Mutations in a nanobody designed against a Marinomonas plasmid stabilization protein

Target sequence: MGSTAYGAECSDKKSMEVADEYSQALMNGEVFKRAKVLKRHHPSKRKEVASYIKAGDLYYTIYTLVSNDCVAHMIKRTKGRY

Starting nanobody sequence: QVQLQESGGGLVQAGGSLRLSCAASGSISSDYDMGWYRQAPGKQRELVAAIFSNGNTLYANSVKGRFTISRDNAANTVYLQMNSLKPEDTAVYYCNVFSLDESTLARSYWGQGTQVTVSS

The site on the target comprises helical residues Tyr22 and Ala25 to Met27, a strand from Val71 to Arg77, and loop residues Asn28, Asn68, Thr78 and Lys79. Numbering is sequential along each chain and follows no antibody scheme. Nothing here is measured: all structures and binding effects are computational predictions. Each mutant is compared with the parent, the best design up to that point. The first parent is the starting nanobody, which has no reliably modeled position on the target.

It seems that F98L, in CDR3, is unfavorable to predicted binding. Neither the phenylalanine nor the smaller leucine gives a dependable complex, so no contact can explain the difference. Phe98 stays.

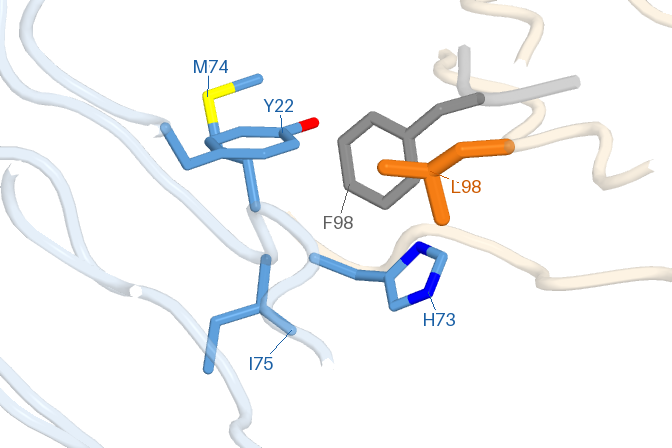
F98L near target Tyr22, His73, Met74 and Ile75, with the old side chain gray, the new one orange and target residues blue. Here and below, any dashes link polar atoms that lie close in one sampled model; some don't hold up in repeat predictions, and the text doesn't count them.

The modeled complex suggests that S108Y, also in CDR3, tightens binding. The nanobody now takes up a defined position, with Tyr108 hydrogen bonding to the backbone of target Met74. Tyrosine probably reaches a strand that serine is too short to touch. This mutant becomes the parent.

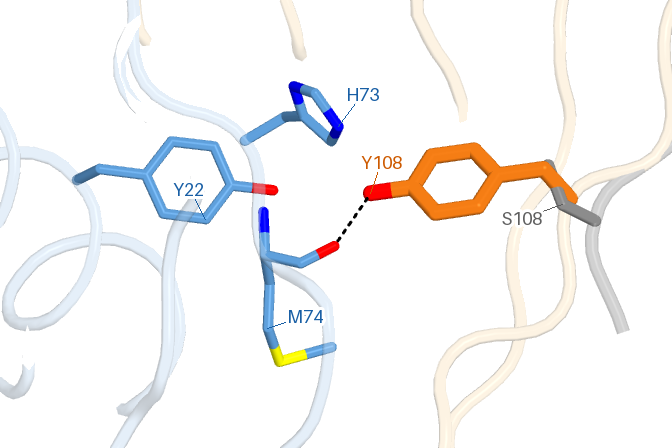
S108Y near target Tyr22, His73 and Met74, with the old binder laid onto the new pose.

If F52W/N56S/L58M is made in CDR2, the nanobody is predicted to bind far worse. In the parent this loop covers the target's helix: Phe52 lies against Tyr22, Ala25 and Leu26, Asn56 touches Ala25 and hydrogen bonds to its backbone, and Leu58 rests on Glu21 and Tyr22. The mutant has no dependable placement and is dropped, with no way to apportion the blame.

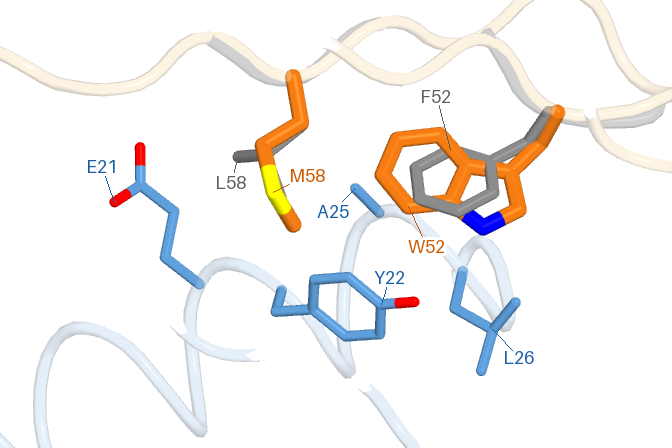
F52W and L58M near target Glu21, Tyr22, Ala25 and Leu26, with the mutant laid onto the parent's pose.

With A106N, predicted affinity falls sharply. Ala106 of CDR3 forms a backbone-to-backbone hydrogen bond with target Ile75, whereas the mutant no longer docks reliably. Asparagine has the same backbone groups, so the likely trouble is a larger, polar side chain pressed close to the strand. Ala106 stays.

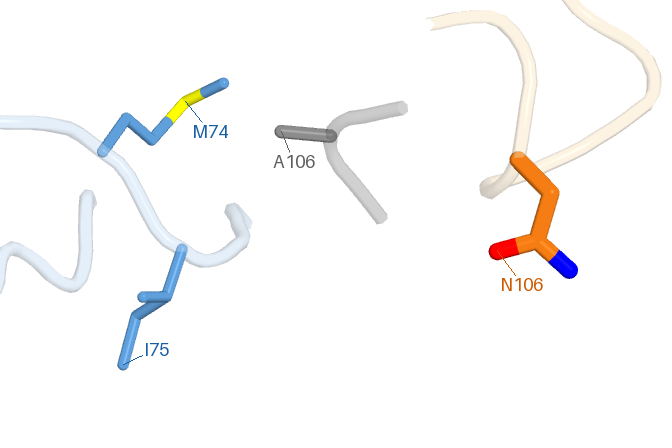
A106N near target Met74 and Ile75, with the mutant laid onto the parent's pose.

Should the nanobody carry F98Y, its affinity is expected to fall. Phe98 sits against target Leu26 and Met74, and with tyrosine the placement becomes uncertain. The added hydroxyl probably suits these nonpolar neighbors poorly, and the mutation is not kept.

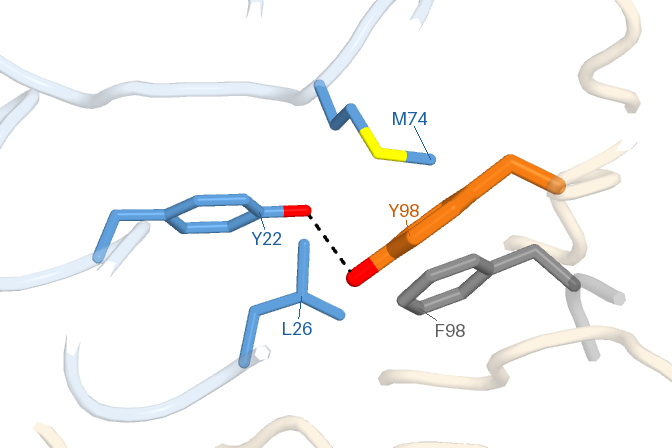
F98Y near target Tyr22, Leu26 and Met74.

T104Y, in CDR3, appears highly favorable to predicted binding. Thr104 touches target Arg77 and hydrogen bonds with it backbone to backbone. Tyr104 keeps both interactions and extends onto Thr78 and Lys79, plausibly because a flat ring lies well along the hydrocarbon stems of arginine and lysine. Elsewhere, binder Asn56 gains a hydrogen bond to target Asn28, and binder Ala106 settles against Met74. This is the new parent.

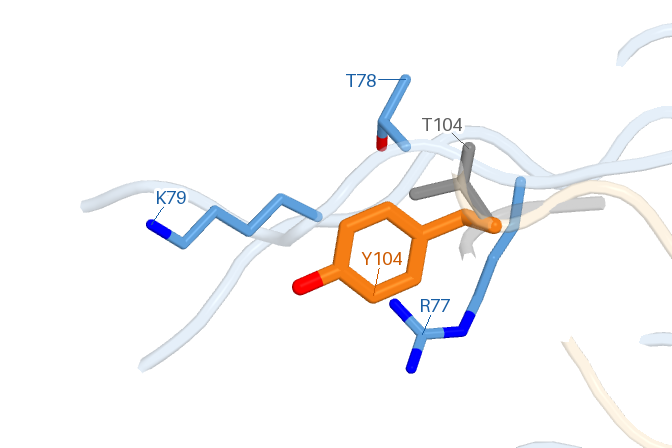
T104Y near target Arg77, Thr78 and Lys79.

Modeling suggests that I28L, in CDR1, leaves binding about unchanged. Neither isomer makes lasting contact with the target, so the parent keeps Ile28.

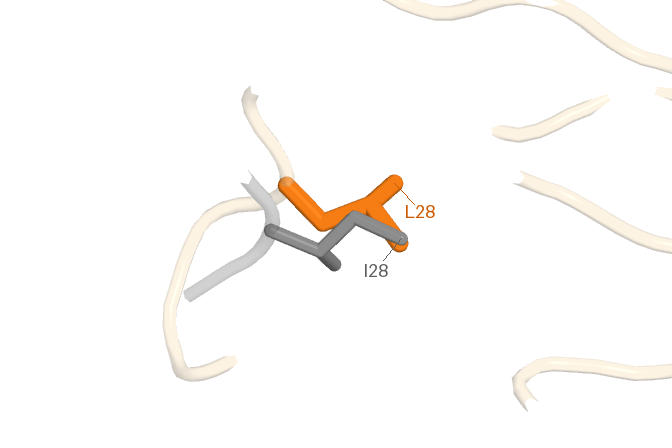
I28L, with no target residue close enough to be drawn.

If Y104G is made, the nanobody is predicted to bind worse. Glycine preserves the backbone hydrogen bond with target Arg77 but gives up the packing against Arg77, Thr78 and Lys79. The side chain evidently contributes something beyond the backbone pairing, and Tyr104 stays.

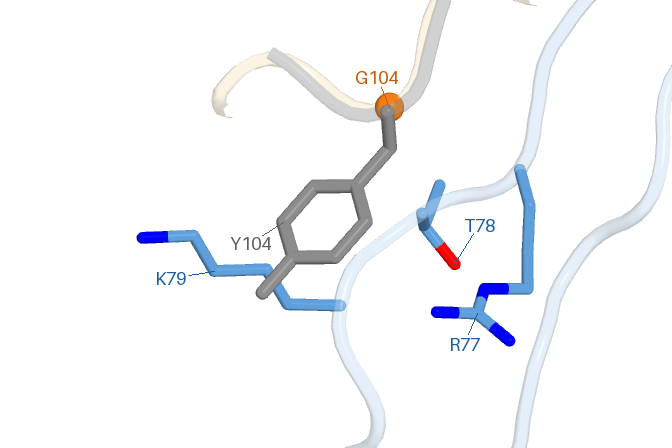
Y104G near target Arg77, Thr78 and Lys79.

With L100Q/L105I/Y108W, all in CDR3, computed affinity drops steeply and the nanobody shifts on the target. Leu100 lies against target Met74 and Arg77, while Gln100 instead touches Ile75 and hydrogen bonds to its backbone. Ile105 loses the contact that Leu105 makes with Ile75. Tyr108 rests on His73 and bonds to the Met74 backbone, whereas Trp108 hydrogen bonds to His73 and spreads over it, Arg46 and Leu65.

Outside CDR3, binder Asp33 gains a hydrogen bond to Tyr22, and Tyr37 meets Val71. Binder Asn54 and Asn56 lose contacts with Ala25, and Asn56 trades its bond to Asn28 for one to the Leu26 backbone. The new contacts apparently do not repay the old, though no single mutation can be blamed. The parent stands.

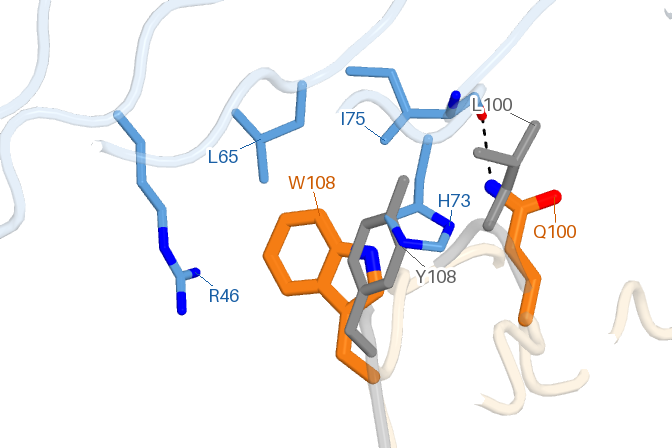
Y108W and L100Q near target Arg46, Leu65, His73 and Ile75, with the old binder laid onto the new pose.

Should the nanobody carry L105Y, its predicted affinity holds roughly steady. Leu105 touches target Ile75, while Tyr105 lies against Lys76 and hydrogen bonds to it. Binder Ala106 also loses its packing on Ile75. Gains and losses seem to cancel, and the parent is unchanged.

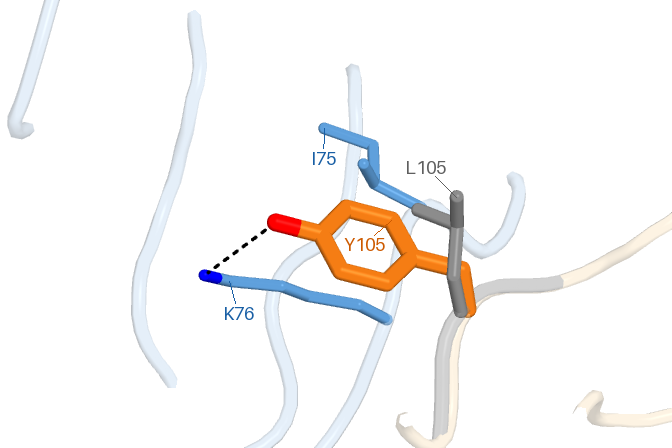
L105Y near target Ile75 and Lys76.

It seems that Y104F is of little consequence for predicted binding. Phenylalanine retains the backbone bond with target Arg77 and the packing on Arg77 and Lys79, but not on Thr78. Framework Leu47 of the binder picks up target Val71. The ring appears to matter more than its hydroxyl, and Tyr104 remains.

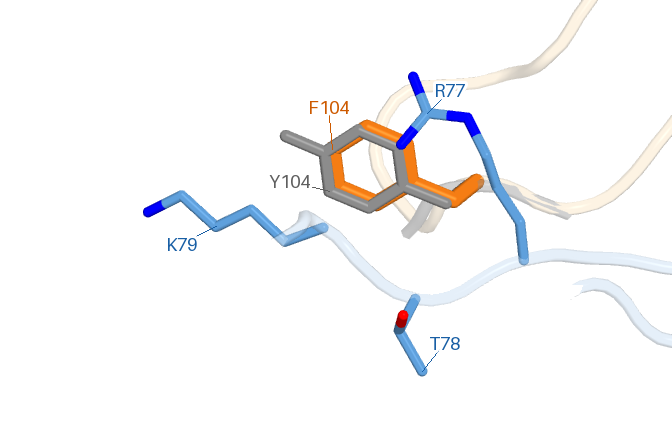
Y104F near target Arg77, Thr78 and Lys79.

The modeled complex suggests that S103E, in CDR3, does not appreciably change binding. Serine and glutamate both merely graze target Arg77, and the added negative charge forms no salt bridge. Ser103 stays.

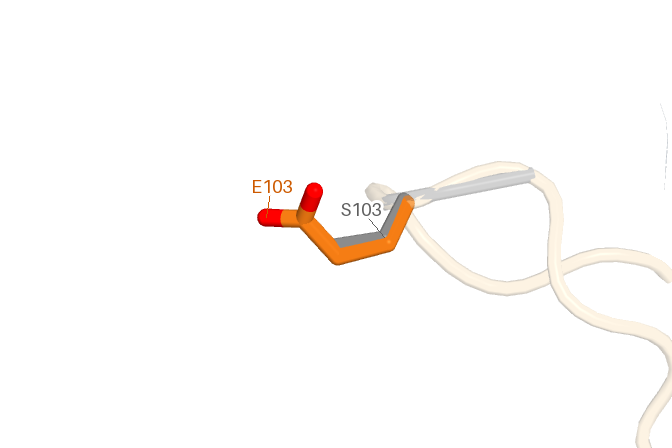
S103E, with no target residue close enough to be drawn.

If Y108N is made, the nanobody is expected to bind much worse. Asparagine keeps neither the tyrosine's contact with target His73 nor its bond to the Met74 backbone. Binder Ala106 also leaves Met74, and the salt bridge from binder Lys64 to target Glu21 disappears. Like serine, asparagine is probably too short for this position, and Tyr108 is retained.

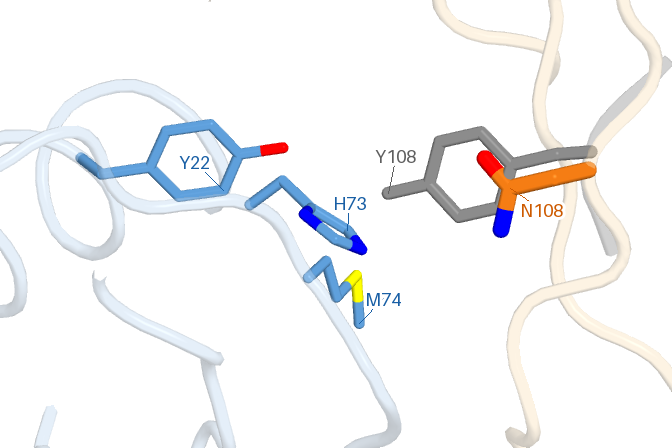
Y108N near target Tyr22, His73 and Met74.

With L100A, predicted affinity falls a long way. Ala100 makes a hydrogen bond to target Arg77 through its backbone, but the leucine's packing against Met74 and Arg77 is gone, as is that of binder Ala106 against Met74. The loss of nonpolar bulk around the methionine is the likely cost, so Leu100 stays.

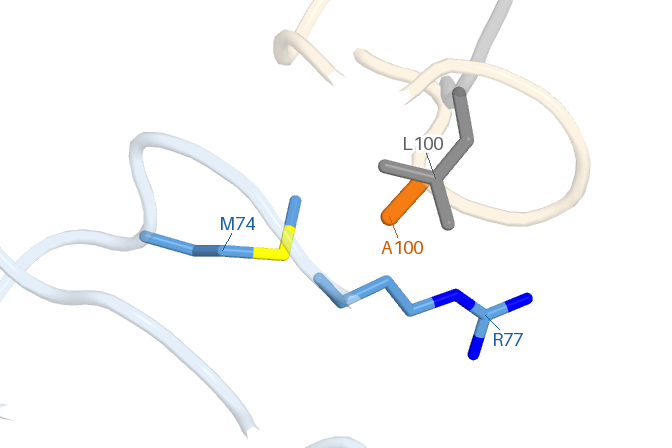
L100A near target Met74 and Arg77.

Should the nanobody carry Y104R, its affinity is predicted to drop severely. Arg104 only brushes target Lys76, giving up the tyrosine's backbone bond and packing. The whole binder shifts: Asn54 and Asn56 lose contacts with target Ala25, and Lys64 parts from Glu21. Repulsion from target Lys76, Arg77 and Lys79 is a reasonable explanation. The mutant is discarded.

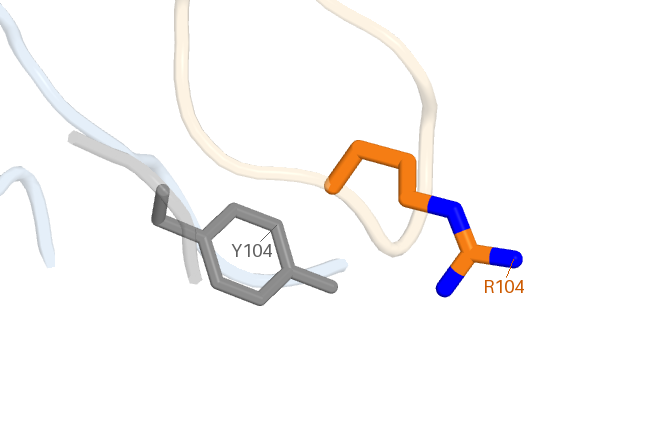
Y104R, with the old binder laid onto the new pose and no target residue close enough to be drawn.

L58R/F98L/L105Y appears favorable to predicted binding. In CDR2, Arg58 keeps the leucine's contact with target Tyr22, leaves Glu21 and reaches across to hydrogen bond with the Ala72 backbone. Position 98 moves its packing from Leu26 to Met74, and position 105 from Ile75 to Lys76. Framework Tyr37 gains a hydrogen bond to target His73, while binder Lys64 loses its salt bridge.

Alone, L105Y is neutral and F98L is unfavorable, the latter in a design with no settled position. That makes Arg58 a tempting explanation, but it is never tested by itself, and the credit belongs to the combination. All three mutations enter the parent.

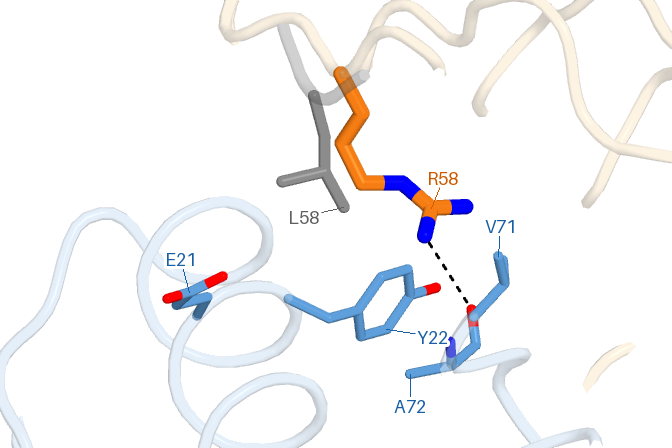
L58R near target Glu21, Tyr22, Val71 and Ala72.

Modeling suggests that S103E, in this parent, again leaves binding about the same. Either side chain only skims target Lys76 and Arg77, so nearby opposite charge seems insufficient without close contact. Ser103 stays.

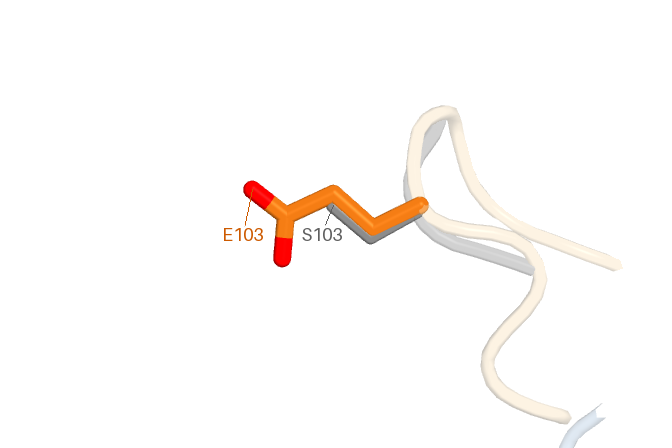
S103E in the updated parent, with no target residue close enough to be drawn.

If Y105L is made, the nanobody is predicted to bind about equally well. Tyr105 rests on target Lys76, while the restored leucine makes only glancing contact with Ile75 and Lys76. The previous gain therefore does not seem to need this tyrosine, although the parent keeps it.

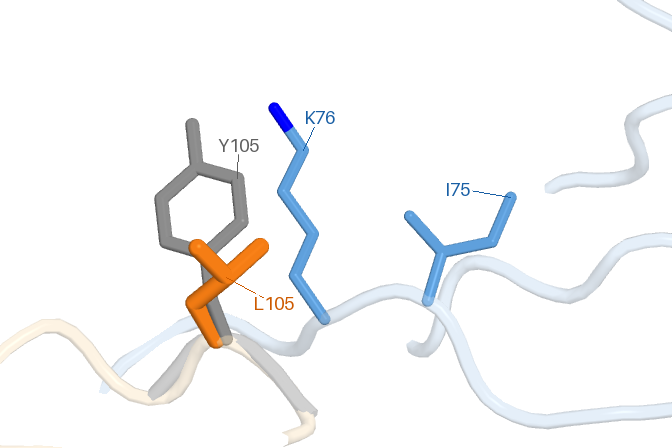
Y105L near target Ile75 and Lys76.

With L100N, computed affinity falls drastically. Leu100 lies against target Met74 and Arg77, whereas the mutant has no trustworthy placement. Asparagine is close to leucine in size but polar, which, taken with the alanine result, suggests that this position needs both bulk and hydrophobicity. Leu100 stays.

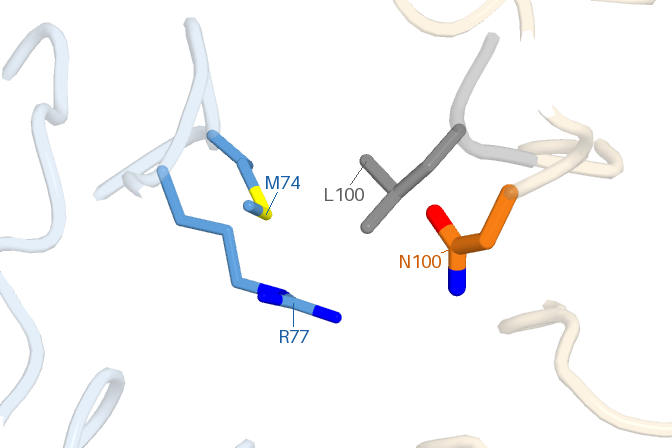
L100N near target Met74 and Arg77, with the mutant laid onto the parent's pose.

The best design carries L58R/F98L/T104Y/L105Y/S108Y. It is predicted to bind far better than the starting nanobody, and its interface is modeled with confidence.

Its sequence is: QVQLQESGGGLVQAGGSLRLSCAASGSISSDYDMGWYRQAPGKQRELVAAIFSNGNTRYANSVKGRFTISRDNAANTVYLQMNSLKPEDTAVYYCNVLSLDESYYARYYWGQGTQVTVSS

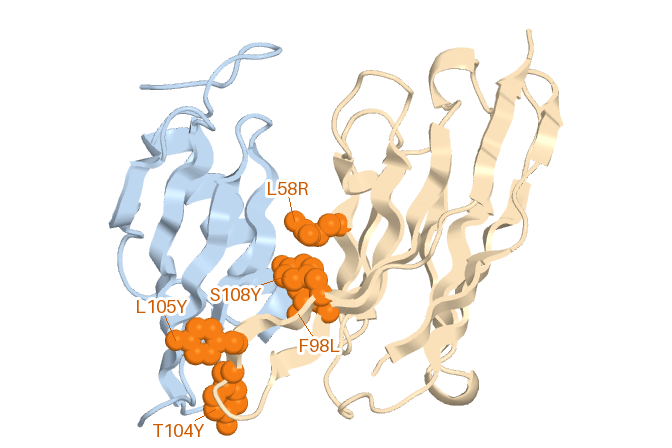
The final complex, with the target pale blue, the binder pale orange and the side chains that differ from the start shown as orange spheres.

The predictions favor a CDR3 that pairs with the target's strand, backbone to backbone, from binder Ala106 to Ile75 and from Tyr104 to Arg77. Around this pairing they favor an aromatic ring at 104 against target Arg77 and Lys79, leucine at 100 against Met74 and Arg77, a small alanine at 106, and tyrosine at 108 reaching the Met74 backbone. Position 98 seems best kept nonpolar, with leucine favored only in combination. Binder positions 28, 103 and 105 tolerate the single substitutions tried.

On the target's helix, the favored design sets Phe52 against Tyr22, Ala25 and Leu26, while binder Asn54 and Asn56 hydrogen bond to the helix backbone and Asn56 also to Asn28. Arg58 links Tyr22 to Ala72, and framework Tyr37 and Leu47 cover target His73 and Val71, though none of these residues is tested alone. The predictions argue against arginine or glycine at 104, small or polar residues at 100, asparagine at 106, short side chains at 108, and the joint replacement of the CDR2 contacts by F52W/N56S/L58M.